# Fitting a helical minibinder to an Acetobacter DUF6362 protein

How can a binder cover exposed hydrophobic side chains without stranding the charged and polar groups beside them? This site on a DUF6362 domain-containing protein from Acetobacter poses that problem. Its helices mix leucine and methionine with aspartate and arginine, while an adjoining loop offers prolines, serines and backbone groups that need water or a hydrogen-bond partner.

Target sequence: MGTIGTPAEIMANKPMSGDEMAQNVEQRLFEAGITLACLPSHGLRPSSRVSSWRDTLMDLEDLLTLVAEEDLRPPVPSAAKISRMDEAMGWVQAISAADQRRVVLLWMMIHPITHRHRLSWEKIGKRIGRSDKTAKSLFRRGLASITKKKYA

Starting binder sequence: DPLDELLDGRREAVAGIKAAAAAGDDEGVYRYTRFFALLVIAFLLNLLEPDPSSPRGRRRRRRRLRSLSRISRSYRRAYRPAAANAARRAS

Predicted structure:
Amino acid sequence: MGTIGTPAEIMANKPMSGDEMAQNVEQRLFEAGITLACLPSHGLRPSSRVSSWRDTLMDLEDLLTLVAEEDLRPPVPSAAKISRMDEAMGWVQAISAADQRRVVLLWMMIHPITHRHRLSWEKIGKRIGRSDKTAKSLFRRGLASITKKKYA
Amino acid sequence: DPLDELLDGRREAVAGIKAAAAAGDDEGVYRYTRFFALLVIAFLLNLLEPDPSSPRGRRRRRRRLRSLSRISRSYRRAYRPAAANAARRAS
């Protein structure tokens, strides 16, 4: 005997509120951050044969420290996870305000095993020359920008 | 446009991962996933650049984009022929 809806089915059919839309985007960004941390990036360091990496090195070491820990190697992400990450990275690219985009990316730096953010709001603030309160505000504005474009 | 080249390469890498997975080509999946990782790292470096509102910041960003685009093209050339050769030899 089929029913029109269990509570879960009814919830799945309702339109998402603005808060739920933003929460969905934030969850997808968090998921993308985990996928990013799991990418097989070992051996892509500047000391490879590609010497032009050295012209950009100062920010690269920060990024490599944030992306992966070589001591623990989680499984390579599936094609489906990579496709979802690629979509989410496209959302971040579309944030027109550079400071908002940068804060969103920094908050997406997640430890692949513990799933904790690698940088506190205090540390993000220091990297951008702003307070932790300003960093949180920039993140929320970046998230709102993504949410507006995705669900428009 | 160097940013467009990075985006195109990223899409190509995702397509390569999917095609290799569908063919049961585990080596191809791994090679394309590393190519994707390189392009994502290059892309993140571009996006983490300091505020472009100043002329100095804009010049530094343009230089970084050109450098990242050159690196991406070099890896695209290295990965494309190797992946195609591996697929042919595996058949």

All structures and outcomes described here come from computational prediction, and none from experiment.

The binder has 91 residues and meets the target mainly through its second helix, with support from the first and third. Each trial mutates the working design, the best binder so far, and is compared with it. Target residues are always identified as such; all other residues belong to the binder.

## The polar rim and the ends of the central helix

What does A42E do, at a position where alanine has no lasting contact with the target? It is expected to enhance affinity and enters the working design. Glu42 hydrogen-bonds to both the backbone and the side chain of target Ser47, and Leu44 now settles against target Leu60 and Leu64. The carboxylate probably anchors the loop by reaching donors that a methyl group cannot use.

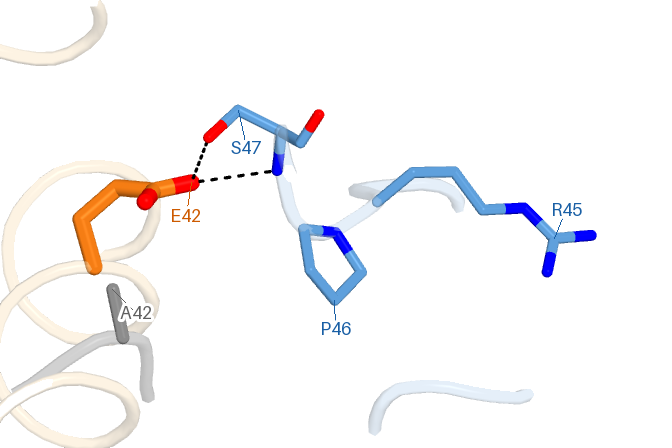
A42E beside target Arg45, Pro46 and Ser47, with the old side chain in gray, the new one in orange and target residues in blue. Each close-up shows one of several predicted models, with close polar atoms joined by dashes; the description keeps to bonds found in a majority of the models.

What happens with R10Q and R64V, when Arg10 forms a salt bridge with target Asp86 and Arg64 lies against target Trp53? Predicted binding is much weaker, and both arginines stay. No reliable bound arrangement emerges. Glutamine lacks the charge for a salt bridge and valine lacks arginine's reach, so either mutation could be responsible.

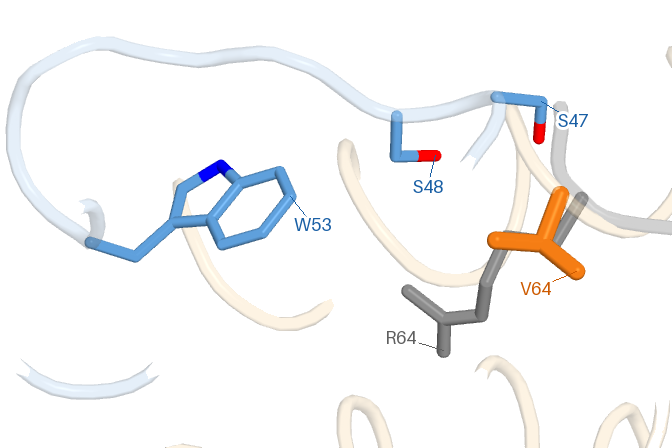
R64V with target Ser47, Ser48 and Trp53.

Asp4 has no regular partner, while Leu48 rests on target Thr56, Asp59 and Leu105. How do D4E and L48P fare together? The variant ranks far worse and is dropped, with its position on the target uncertain. Proline is the likelier cause, since it removes a large contact surface and may distort the end of the helix, but it is not tested alone.

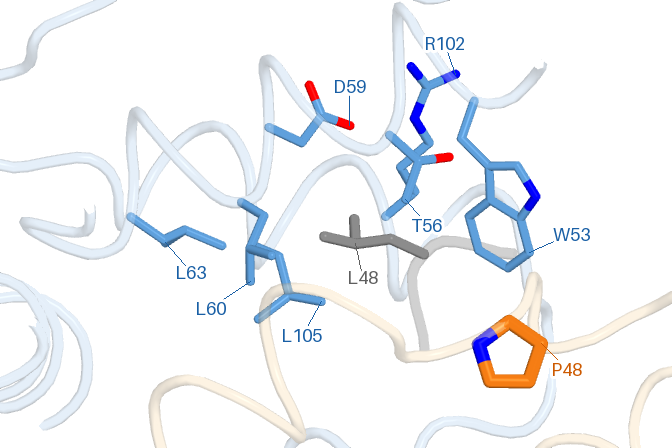
L48P, overlaid on the earlier design's pose, near target Thr56, Asp59 and Leu105.

Arg34 hydrogen-bonds to the backbone of target Pro40 and His42, and Arg10 still pairs with target Asp86. What follows from R10A with R34K? The pair is predicted to be strongly deleterious and is set aside. There is no dependable complex to inspect. Lysine keeps the charge but may not reproduce arginine's spread of hydrogen bonds. Alternatively, losing Arg10 could explain both this result and that of the R10Q variant.

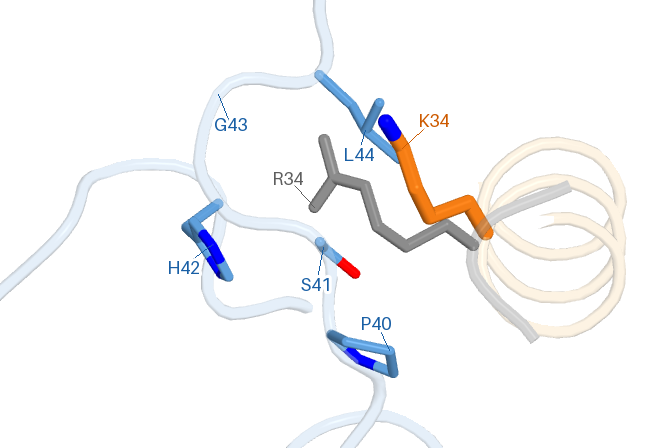
R34K, superimposed on the earlier design's pose, beside target Pro40, His42 and Leu44.

## The middle of the central helix

Phe43 sits against target Met89 and Gln93. What is the effect of F43R? Predicted binding is stronger, and the mutation is kept. Arg43 still touches target Met89, and adds a salt bridge to target Asp86 and a hydrogen bond to that residue's backbone. Arginine seems to suit this boundary because its hydrocarbon stem covers the methionine while its charged tip reaches the acid.

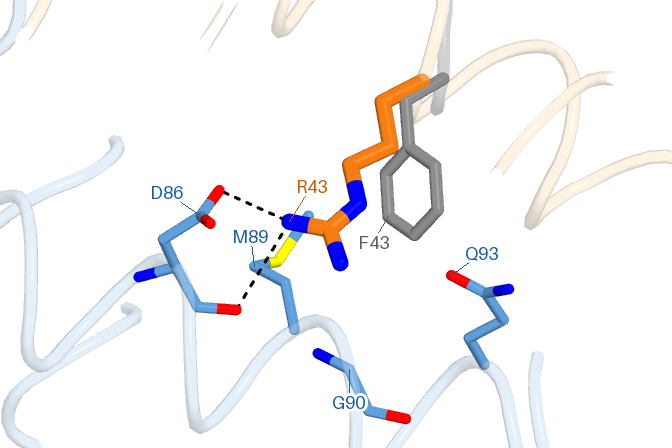
F43R among target Asp86, Met89, Gly90 and Gln93.

Leu38 only grazes target Leu44 and Arg45, whereas the binder's own Leu44 nestles among target Leu60, Leu63, Leu64 and Met89. How does the design respond to L38F with L44A? It ranks far worse, so both leucines remain. The variant cannot be placed with confidence. Alanine probably leaves the hydrophobic patch unfilled, although crowding by Phe38 may contribute.

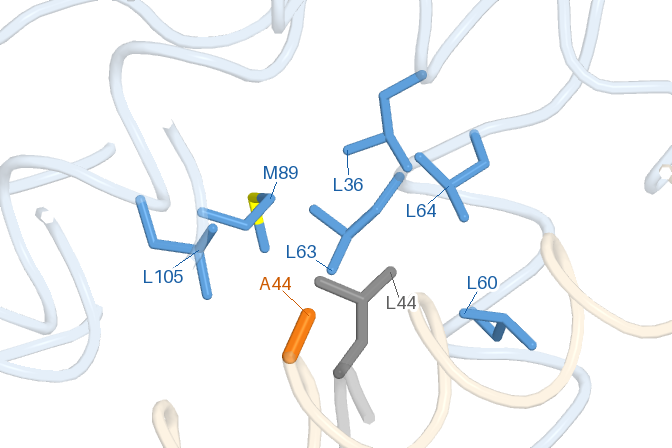
Binder L44A facing target Leu60, Leu63, Leu64 and Met89.

With Arg43 in place, what does E42A do to a design whose Glu42 hydrogen-bonds to target Ser47? This reversal is expected to reduce affinity greatly, and Glu42 is retained. Alanine again finds no stable partner. Because the position has now been changed alone in both directions, the predicted benefit can be assigned to glutamate, most plausibly through its hold on the loop.

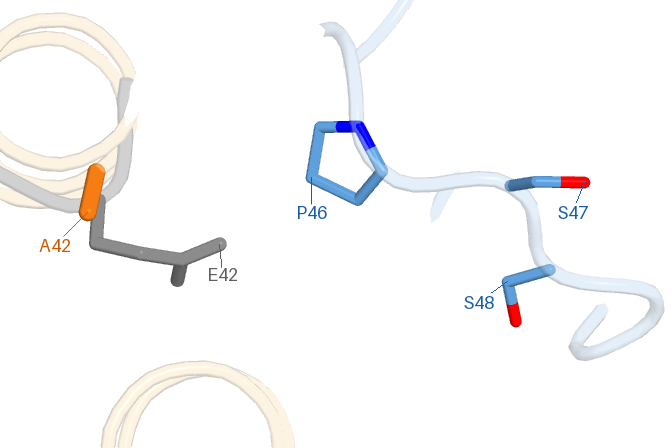
E42A next to target Pro46, Ser47 and Ser48.

## Aromatic and aliphatic contacts around the core

Tyr30 lies on target Pro40 and Val76 and hydrogen-bonds to target His42, while Ser67 brushes target Ser47 and Ser48. What comes of Y30V with S67T? The pair is predicted to be neutral and is not adopted. Val30 gives up the tyrosine's contacts, and Thr67 just reaches target Ser47. This suggests that the ring contributes little here, unless threonine offsets its loss.

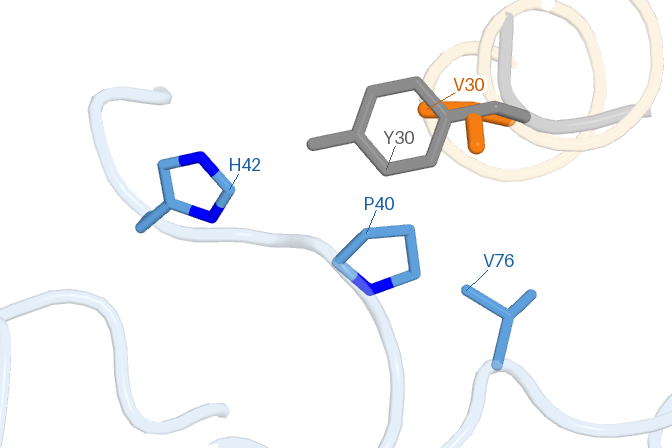
Y30V with target Pro40, His42 and Val76.

What about L45A and L47I, where Leu45 touches target Pro46 and Leu60, and Leu47 meets target Gln93 and Arg101? Predicted binding is about the same, and the working design stands. Ala45 contacts target Trp53 instead. Ile47 keeps its predecessor's partners, including a hydrogen bond from its backbone to target Arg101, and adds target Leu105. Fresh packing by neighboring Leu44 and Leu48 may make up for the smaller side chain at position 45.

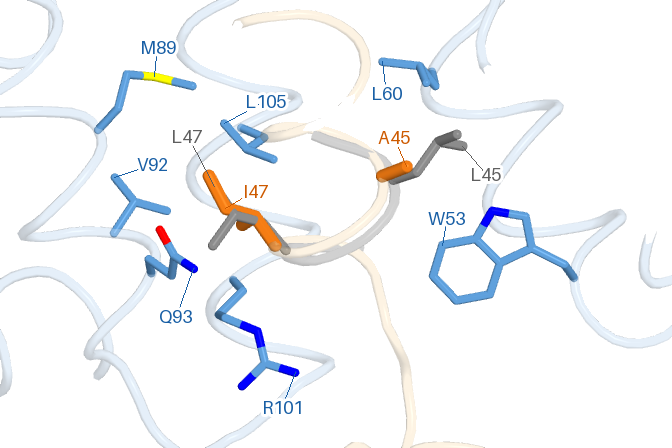
L45A and L47I amid target Trp53, Leu60, Gln93, Arg101 and Leu105.

Phe35 makes no persistent target contact, and Phe36 covers target Ile82, Met85 and Asp86. Where do F35I and F36W leave the design? It ranks better, and both mutations are carried forward. Trp36 lies against target Ala79 and Ile82, while Val40 gains contact with target Met85 and Met89; Arg10 loses touch with target Asp86. The larger ring may seat the helix more snugly. Ile35 has no target partner either, but an indirect contribution cannot be excluded.

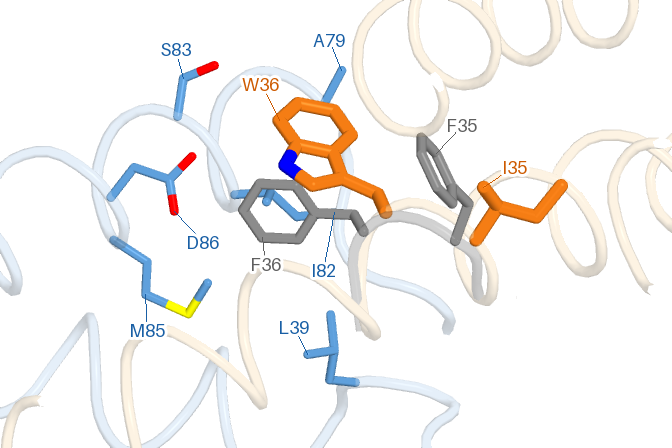
F35I and F36W, with target residues including Ala79, Ile82, Met85 and Asp86.

How does L45H play out, given that the leucine rests on target Pro46 and Leu60? Predicted binding is weaker, so Leu45 stays. His45 touches the same residues, and the contacts alone offer little explanation. Since alanine was tolerated alongside L47I, the cost may lie in placing a polar ring against nonpolar neighbors more than in losing leucine.

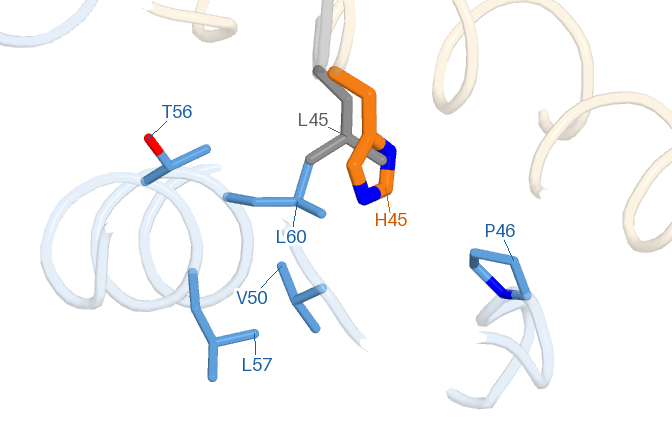
L45H near target Pro46, Thr56 and Leu60.

Tyr30 now contacts target Pro40 and Arg73, and Trp36 contacts target Ala79 and Ile82. What results from Y30E with W36Y? The combination is expected to reduce affinity sharply and is discarded. Glu30 holds no target contact, while Tyr36 packs against target Leu39, Ile82 and Met85 and hydrogen-bonds to target Asp86. Valine lost the position 30 contacts without an evident penalty, so the new charge or the changed ring at 36 is the likelier cause.

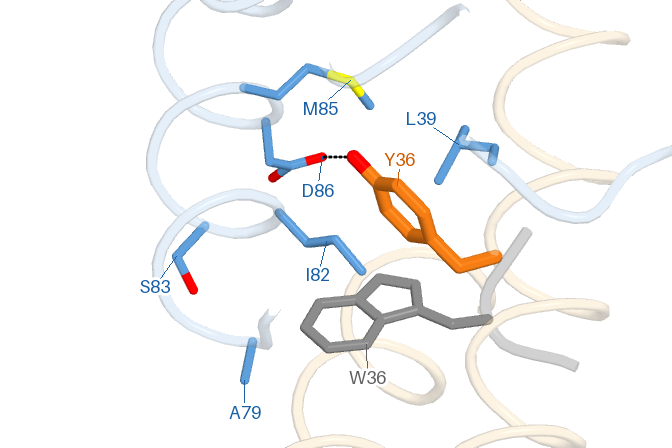
W36Y beside target Leu39, Ala79, Ile82, Met85 and Asp86.

## The hydrophobic face and its flanks

Ile41 fits against target Leu44, Leu60 and Leu64, with Trp36 still on target Ala79 and Ile82. What do W36F and I41R bring? The variant ranks far worse and is not kept. The binder shifts on the target: Arg41 hydrogen-bonds to target Ser41 and Leu44 in the loop, without the isoleucine's contacts to target Leu60 and Leu64. Phe36 returns to roughly its earlier partners. The new hydrogen bonds probably fail to repay the lost packing, though removing tryptophan may also count.

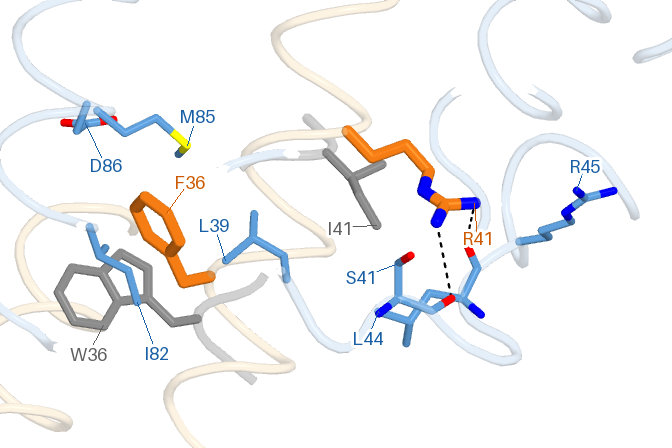
I41R and W36F with target Leu39, Ser41, Leu44, Ile82 and Met85.

What does V40R do where valine is surrounded by target Leu39, Met85 and Met89? It is predicted to be strongly deleterious, and Val40 remains. No trustworthy binding geometry is found. This single mutation suggests that the spot has neither room for a long side chain nor a suitable partner for a buried charge, unlike the boundary position that accepted Arg43.

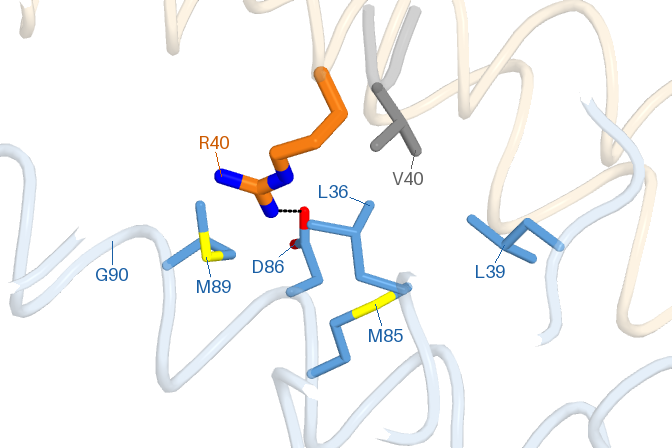
V40R among target Leu39, Met85 and Met89.

How do Y30R and W36E fare, replacing the tyrosine on target Pro40 and Arg73 and the tryptophan on target Ala79 and Ile82? Predicted binding is far weaker, and both rings stay. The complex is too uncertain to assign contacts. Arg30 might repel target Arg73, while Glu36 would put an acid on a nonpolar patch near target Asp86; the trial cannot separate these effects.

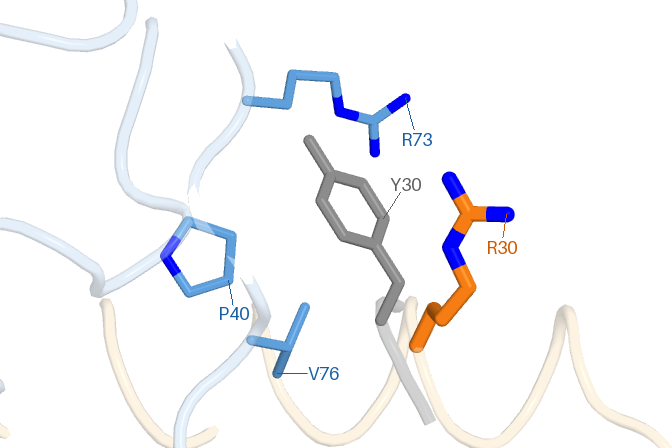
Y30R, placed on the earlier design's pose, with target Pro40, Arg73 and Val76.

## The outer helices and the central face

Neither Ala21 in the first helix nor Ser74 in the third has a consistent target contact. What is the outcome of A21D with S74R? The pair is predicted to be beneficial and joins the working design. Neither new residue engages the target, so direct contacts do not explain the gain. An effect on the binder's own fold or surface charge is possible.

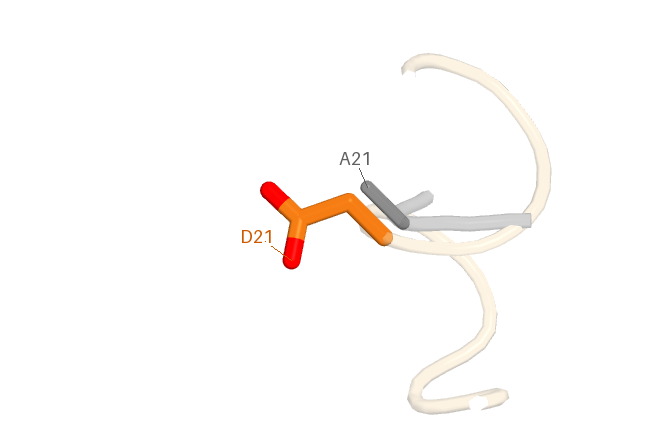
A21D, with no target residue near enough to be drawn.

Val40 lies among target Leu39, Met85 and Met89, and Arg64 rests on target Pro46 and Trp53. What happens with V40K and R64L? The variant ranks far worse and is rejected, with no convincing placement on the target. Lysine probably meets the same difficulty as arginine at position 40. Losing Arg64 may add to it, as the variant containing R64V also fared poorly.

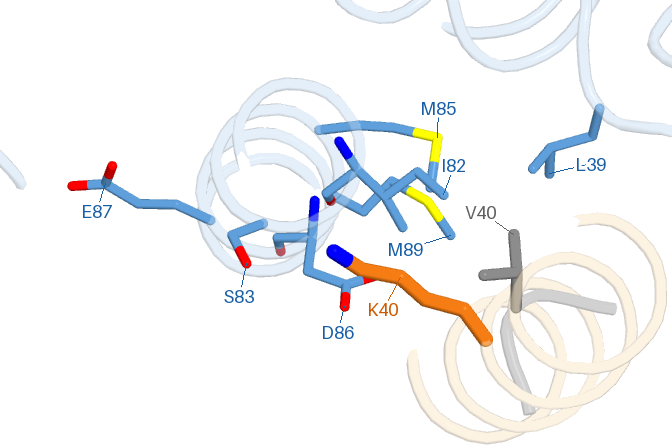
V40K, mapped onto the earlier design's pose, near target Leu39, Met85 and Met89.

## What this target wants from a binder

The best design overall is the one completed by A21D and S74R, which also carries A42E, F43R, F35I and F36W. It ranks far better than the start, and its interface is predicted with confidence.

Final binder sequence: DPLDELLDGRREAVAGIKAADAAGDDEGVYRYTRIWALLVIERLLNLLEPDPSSPRGRRRRRRRLRSLSRISRRYRRAYRPAAANAARRAS

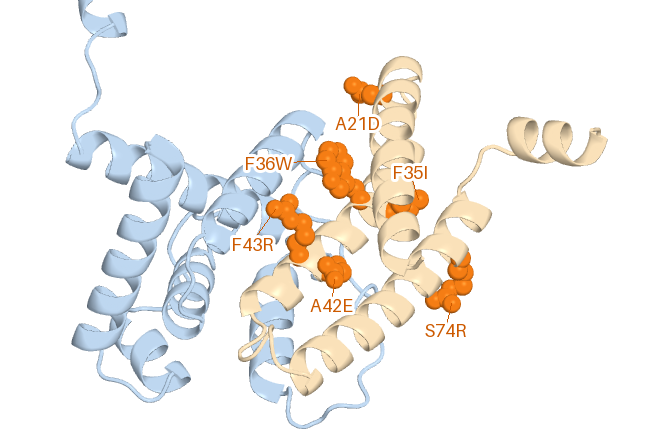
The whole final complex, with the target in pale blue, the binder in pale orange and side chains that differ from the start as orange spheres.

The predictions favor a nonpolar stripe along the binder's second helix. Compact Val40 meets target Leu39, Met85 and Met89, Ile41 and Leu44 cover target Leu60 and Leu64, and Leu48 reaches target Leu105. A large aromatic residue appears to suit position 36: in the final model, tryptophan covers target Ala79 and Ile82 and hydrogen-bonds to target Asp86, although it was never tested alone.

At the edges of the stripe, single mutations support arginine at 43, facing target Asp86, and glutamate at 42. The latter bonds to target Ser47 in earlier models, though that contact is not evident in the final one. Paired mutations give weaker grounds for keeping Arg10, Arg34 and Arg64, and for including Asp21 and Arg74.

The predictions most clearly disfavor a long, positively charged residue at 40 and histidine at 45. With less certainty, they argue against charge at 30, 36 or 41, alanine at 44 and proline at 48. The favored binder keeps its buried face hydrophobic and places charges at the rim, where they can reach a partner or remain in water.